Mutating a minibinder against a hemerythrin-like domain-containing protein

The target is a hemerythrin-like domain-containing protein from Bacillota.

Target sequence: MYGIEILVDEHDKILLFIDKMEKICMEILQGGDVPVSIFRQGILFIRNFADSHHHKKEEEILFKYMIENLGGLANKLVKNGMLVEHDLARLHVMQLEKALNEYERINSVKNKLDIIGNMMSYIYILRRHIEKENTVVYIFAENNLSKKIKEEINIKTRLIEEKAKNEELLKPYEKFLTRLAT

Starting binder sequence: KPLRLPEGRLEGDEKIDLIFDVIKRFKNGELSIDEIERVIRFLKRQNIGRNDDFVNWAISAFEKALREARRRQ

Predicted complex (target, then binder):
């Protein structure tokens, strides 16, 4: 269905981002300097693409409809499994930003370690989270939500995508991802 | 690691975590035909006297996987 196909396409972009950030973390471990500008642009990508655009559609559309229309075990899957992982990811982004600020104040091994640790924590959470959504949660939702509910999800998702396209809201983050991939 | 299915009923988060684990093992090619059959029986026992839609969906997914695995033999 359209509302899930869009989310899966966005997962591919998030996976590309975190794969590149992992390589940067490996370069830092091999003696390189922290590329602070790249990490700050990465935080903007996370907050504005991965969170405010991608996770917001999940939380306000797909997961909301699942909680309202599916049974108690499905509710627990969404609330305790998926939404908690969104919040853990947000915590690590906040801690990553703090670690970058400390590193700019004092270039130390400890501050480099904090940057790597929070970036890798985000990476591991997102890889596991995306795998669970792609292979279980999205498939379960598509098979168990009614045709009417799925069409409501598609309509609401189209409105968000058209607004983002018309206002070019995602362009800076897509350009960043393209530069990061080259 | 061999698949280990608990003897008793699981509740809430433990049931969800087990379903994620068995699906991951299946996607990784780590489940034999016999193990798929054991997962199906286990999930059916978990739903006796209940009607959890997530468990019912998982049962149907593994029944489809079992049919496909048998056709390849």
């Amino acid at each position: 269905m359209y509302g899930i196909e869009i989310l899966v396409d966005e997962h591919d972009k998030i996976l590309l981002f975190i794969d590149k950030m992992e390589k940067i973390c490996m370069e830092i471990l091999q003696g390189g300097d922290v590329p602070v500008s790249i990490f700050r642009q990465g935080i903007l990508f996370i907050r504005n693409f991965a969170d405010s655009h991608h996770h917001k559609k999940e939380e306000e559309i797909l997961f909301k409809y699942m909680i309202e229309n599916l049974g108690g075990l499905a509710n627990k899957l969404v609330k305790n499994g998926m939404l908690v992982e969104h919040d853990l990811a947000r915590l690590h982004v906040m801690q990553l930003e703090k670690a970058l600020n400390e590193y700019e104040r004092i270039n130390s091994v400890k501050n480099k370690l904090d940057i790597i640790g929070n970036m890798m924590s985000y990476i591991y959470i997102l890889r596991r989270h995306i795998e669970k959504e792609n292979t279980v949660v999205y498939i379960f939702a598509e098979n168990n939500l009614s045709k009417k509910i799925k069409e409501e999800i598609n309509i609401k998702t189209r409105l968000i995508e058209e607004k983002a396209k018309n206002e070019e809201l995602l362009k800076p983050y897509e350009k960043f991802l393209t530069r990061l991939a080259t | 690691k061999p698949l280990r299915l608990p003897e008793g009923r699981l509740e809430g988060d433990e049931k969800i975590d087990l379903i994620f684990d068995v699906i991951k093992r299946f996607k990784n090619g780590e489940l034999s035909i016999d193990e798929i059959e054991r997962v199906i029986r286990f999930l059916k026992r978990q739903n006796i006297g209940r009607n959890d839609d997530f468990v019912n969906w998982a049962i149907s997914a593994f029944e489809k996987a079992l049919r496909e695995a048998r056709r390849r033999q």

Every verdict on binding comes from a prediction, so structures and outcomes alike are computed rather than measured.

If we introduce D13Q, should we expect the starting binder to improve?

Prediction: No, expect a decline. The binder's Asp13, in helix 1, hydrogen-bonds to the target's Asn80. The mutant cannot be placed reliably on the target, so what the longer, uncharged glutamine does there is unclear.

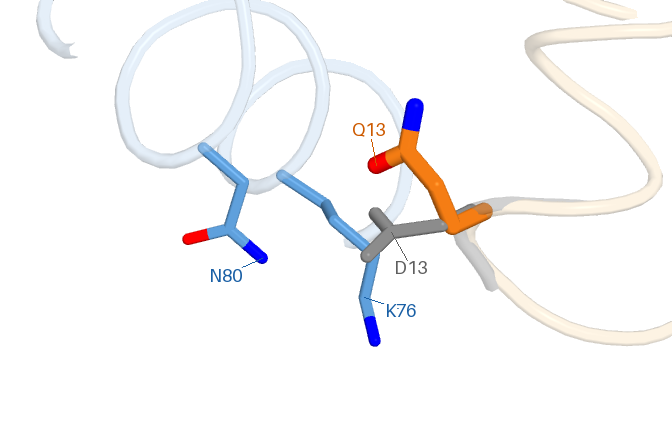
D13Q beside target Lys76 and Asn80, with the old side chain in gray, the new one in orange and target residues in blue. Throughout, dashed lines are the polar contacts of just the one model drawn; some don't hold up in repeat predictions, and the text doesn't count them.

Does F54L do anything to binding at all?

Prediction: Not really, it comes out about neutral. The binder's Phe54, in helix 3, rests against a hydrophobic patch of target Leu73, Leu77, Val136 and Phe140. Leucine loses Val136 but reaches the others, which seems to suffice. The mutation is not kept.

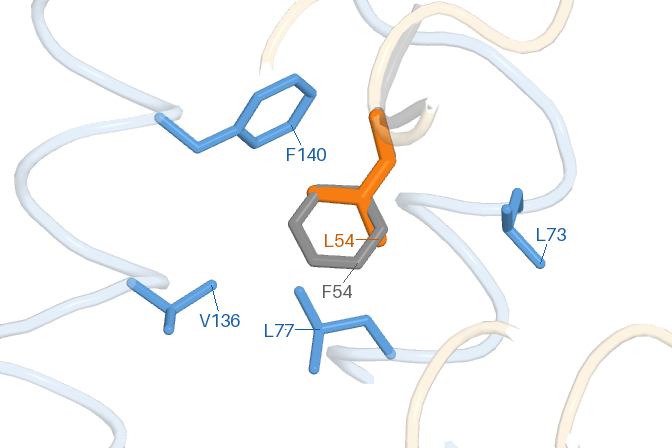
F54L among target Leu73, Leu77, Val136 and Phe140.

Suppose F54Y is introduced instead. What happens to binding?

Prediction: It probably weakens greatly. Tyrosine adds only a hydroxyl to the ring, yet no dependable complex emerges. That polar group may be hard to accommodate among the target's nonpolar side chains.

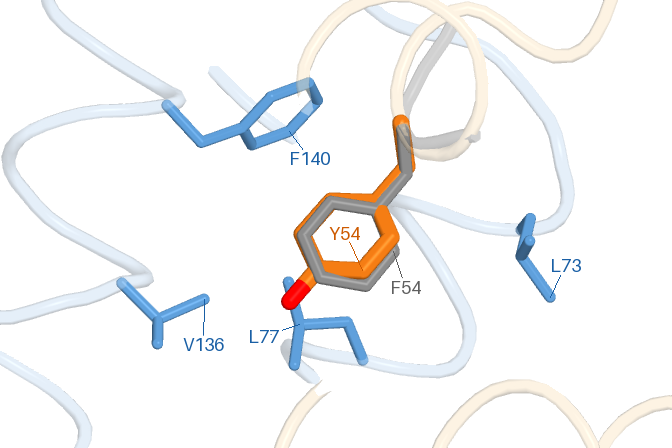
F54Y laid onto the earlier design's pose, with target Leu73, Leu77, Val136 and Phe140.

Is the G12D mutant going to bind the target worse?

Prediction: No, far better. Gly12, in the binder's helix 1, only grazes target Leu73 and Lys76. Aspartate packs against both and forms a salt bridge with Lys76, a likely source of the gain. Elsewhere, binder Lys24 gains a salt bridge with target Glu131, and binder Asp52 a hydrogen bond to the backbone of target Leu73, while binder Asp53 and Trp57 give up some contacts. This mutant becomes the best design so far.

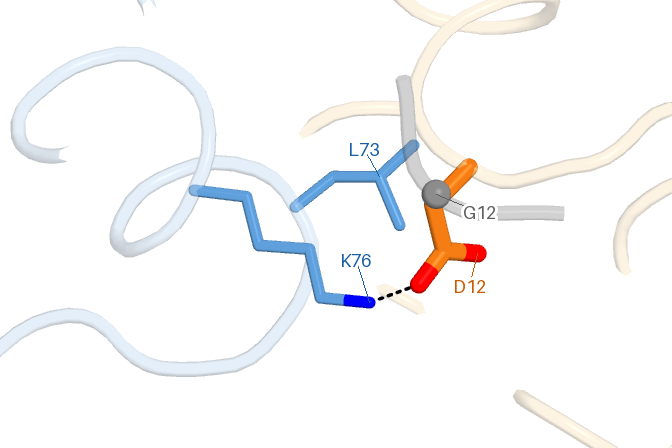
G12D next to target Leu73 and Lys76.

If we add F54E to this design, should we expect an improvement?

Prediction: No, expect a steep decline. The model finds no convincing way to seat the mutant. Glutamate would put a charge where the binder's Phe54 meets the target's hydrophobic patch, and burying an unpaired charge is usually costly.

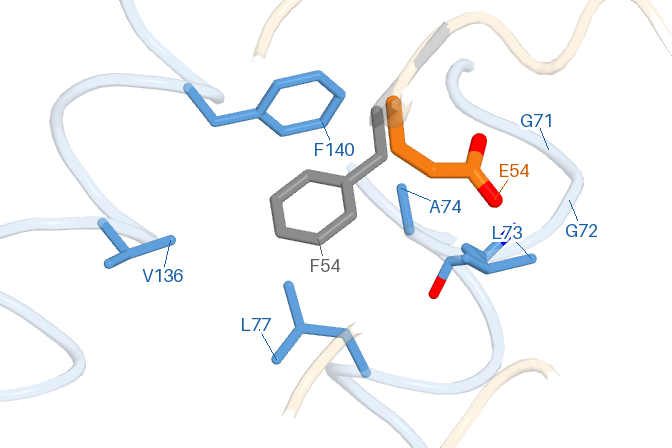
F54E overlaid on the earlier design's pose, near target Leu73, Leu77, Val136 and Phe140.

Does D52V make any difference to binding?

Prediction: Yes, it weakens it sharply. Asp52, in a binder loop, lies against target Leu73 and hydrogen-bonds to its backbone. A valine side chain cannot make such a bond, which may explain why the mutant has no reliable bound position.

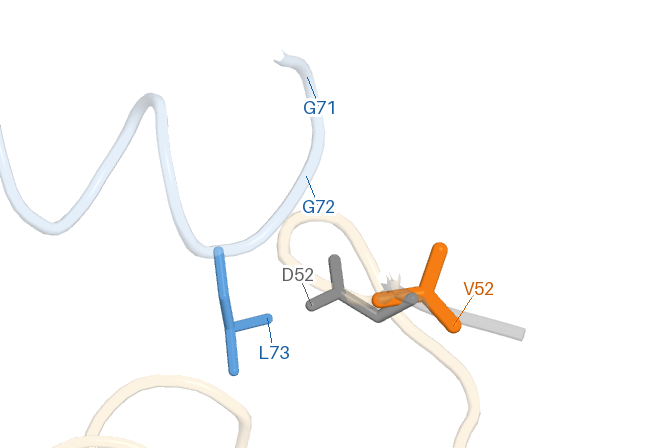
D52V placed on the earlier design's pose, with target Gly71, Gly72 and Leu73.

Suppose D53I is introduced into the binder. What happens to its binding?

Prediction: It likely improves. Asp53, in the binder's helix 3, hardly reaches target Phe140. Isoleucine settles against target Leu70, Phe140 and Asn144, probably a better match for this largely nonpolar surface. Binder Trp57 also picks up target Asn144, while binder Lys24 loses packing with target Glu131. D53I joins G12D in the best design so far.

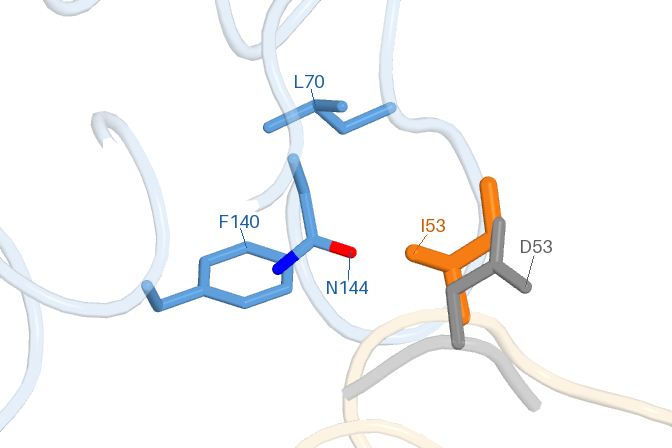
D53I with target Leu70, Phe140 and Asn144.

Will the F54I mutant bind worse than the best design so far?

Prediction: Yes, worse. Isoleucine retains target Leu73 and Phe140 but loses Leu77 and Val136, and binder Asp52 loses its hydrogen bond to the target backbone. Leucine at this position keeps the Leu77 contact in the starting design, so shape appears to matter as well as hydrophobicity.

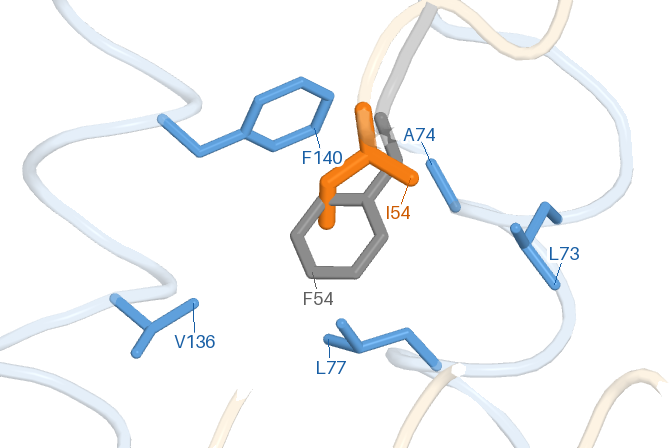
F54I amid target Leu73, Ala74, Leu77, Val136 and Phe140.

If we introduce K15L, should we expect the binder to improve?

Prediction: Yes, improvement is expected. At this helix 1 position, lysine and leucine both touch target Leu73. Binder Lys24 regains its packing with target Glu131, while binder Phe20 loses target Leu77. These contacts do not clearly explain the gain, though a nonpolar neighbor may suit Leu73 better than a charged one. K15L is carried forward with G12D and D53I.

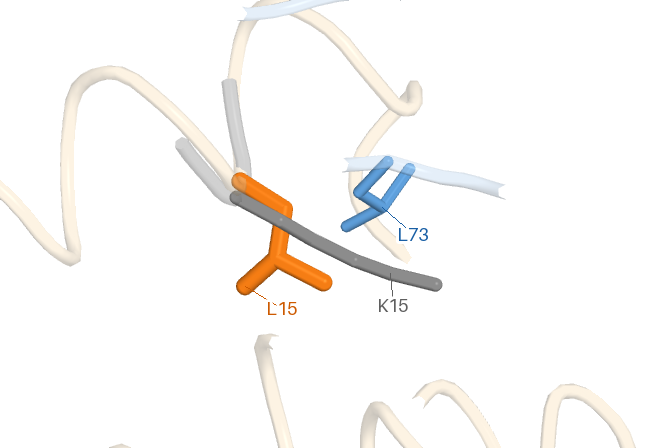
K15L alongside target Leu73.

Does I16M do anything to binding?

Prediction: Yes, it weakens it greatly. Like the binder's Ile16 in helix 1, methionine contacts target Leu73, Lys76 and Leu77. Binder Leu15 loses target Leu73, while binder Phe20 recovers target Leu77. Such small shifts hardly account for so large a drop, but the longer, more flexible side chain may fit less snugly.

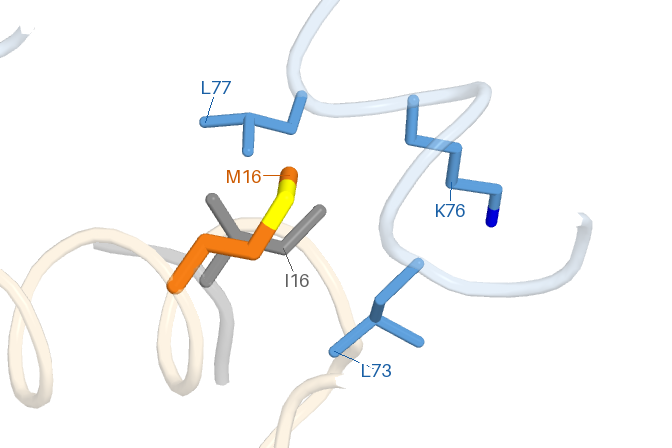
I16M facing target Leu73, Lys76 and Leu77.

Suppose we make F20D. What happens to binding?

Prediction: It probably becomes much weaker. The binder's Phe20, in helix 1, covers target Lys132, Val136 and Val137. Aspartate keeps only Lys132, and the salt bridge from binder Lys24 to target Glu131 also disappears. A short, charged side chain seems a poor substitute for a ring lying over the valines.

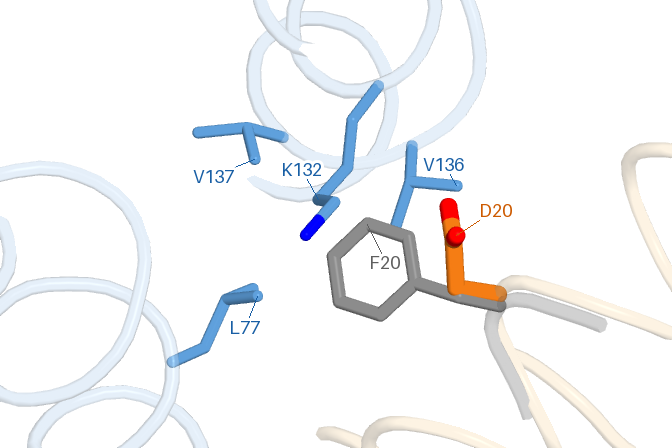
F20D with target Leu77, Lys132, Val136 and Val137.

Is the I16L mutant going to bind the target worse?

Prediction: Yes, worse. Leucine preserves isoleucine's contacts with target Leu73, Lys76 and Leu77, and binder Phe20 again reaches target Leu77, so the contacts leave the decline unexplained. Together with I16M, it suggests that this spot prefers isoleucine's shape, which branches close to the backbone.

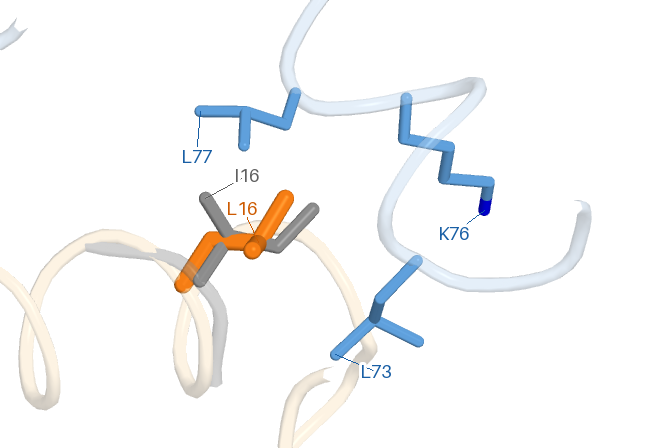
I16L beside target Leu73, Lys76 and Leu77.

If we introduce D12R, should we expect stronger binding?

Prediction: No, expect a large decline. The binder's Asp12 pairs with target Lys76, whereas arginine would bring like charges together. Repulsion is a plausible cause, although the mutant's placement is too uncertain to show it.

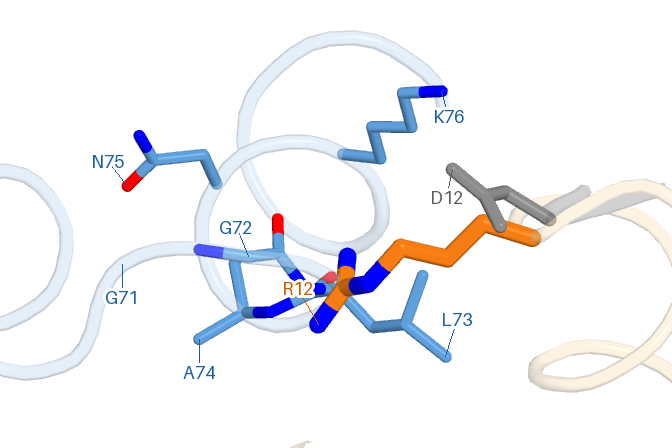
D12R superimposed on the earlier design's pose, with the target stretch from Gly71 to Lys76.

Does D13T affect binding at all?

Prediction: Not really, it is about neutral. In the best design so far, binder Asp13 only brushes target Lys76 and Asn80, and threonine makes no lasting contact. There may be less to lose here than with D13Q, which alters a design where Asp13 makes a hydrogen bond. Asp13 stays.

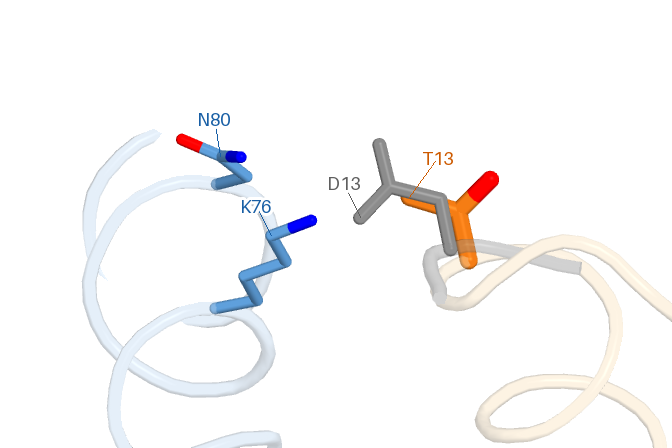
D13T near target Lys76 and Asn80.

Suppose W57M is introduced. What happens to binding?

Prediction: It probably weakens a great deal. Trp57, in the binder's helix 3, spans target Val136, Ile139 and Phe140. Methionine reaches only Phe140, and binder Ile53 loses target Asn144. The broad tryptophan rings apparently cover a surface that a slender chain cannot.

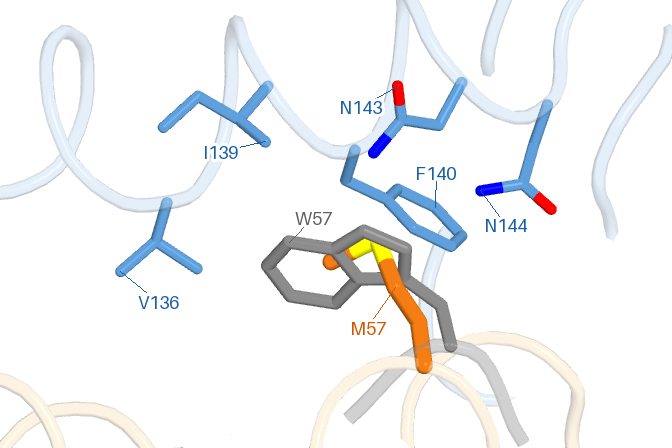
W57M with target Val136, Ile139, Phe140, Asn143 and Asn144.

The best design overall carries G12D, K15L and D53I. Its interface is confidently modelled, and it is predicted to bind far better than the start.

Final binder sequence: KPLRLPEGRLEDDELIDLIFDVIKRFKNGELSIDEIERVIRFLKRQNIGRNDIFVNWAISAFEKALREARRRQ

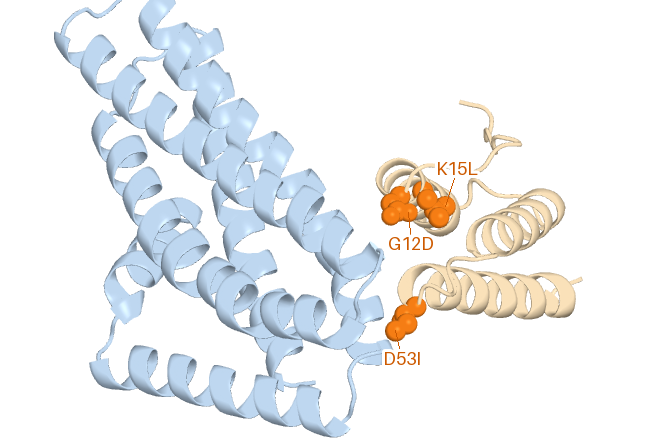
The whole final complex, with the target pale blue, the binder pale orange and the side chains changed by G12D, K15L and D53I as orange spheres.

The predictions favor a binder that covers the target's hydrophobic surface around Leu73, Leu77, Val136 and Phe140 with well-fitted nonpolar side chains. In the binder, that means Leu15, Ile16 and Phe20 on helix 1, and Ile53, Phe54 and Trp57 on helix 3, with leucine a possible alternative at 54. They also favor binder Asp12 opposite target Lys76, and binder Asp52 at the backbone of target Leu73.

On the binder, the predictions argue against arginine at 12, valine at 52, an acidic side chain at 20 or 54, and tyrosine at 54. Position 13 accepts threonine in the final design, though glutamine fares worse in the starting one. Even hydrophobic replacements call for care, since methionine or leucine at 16, isoleucine at 54 and methionine at 57 all lower predicted binding.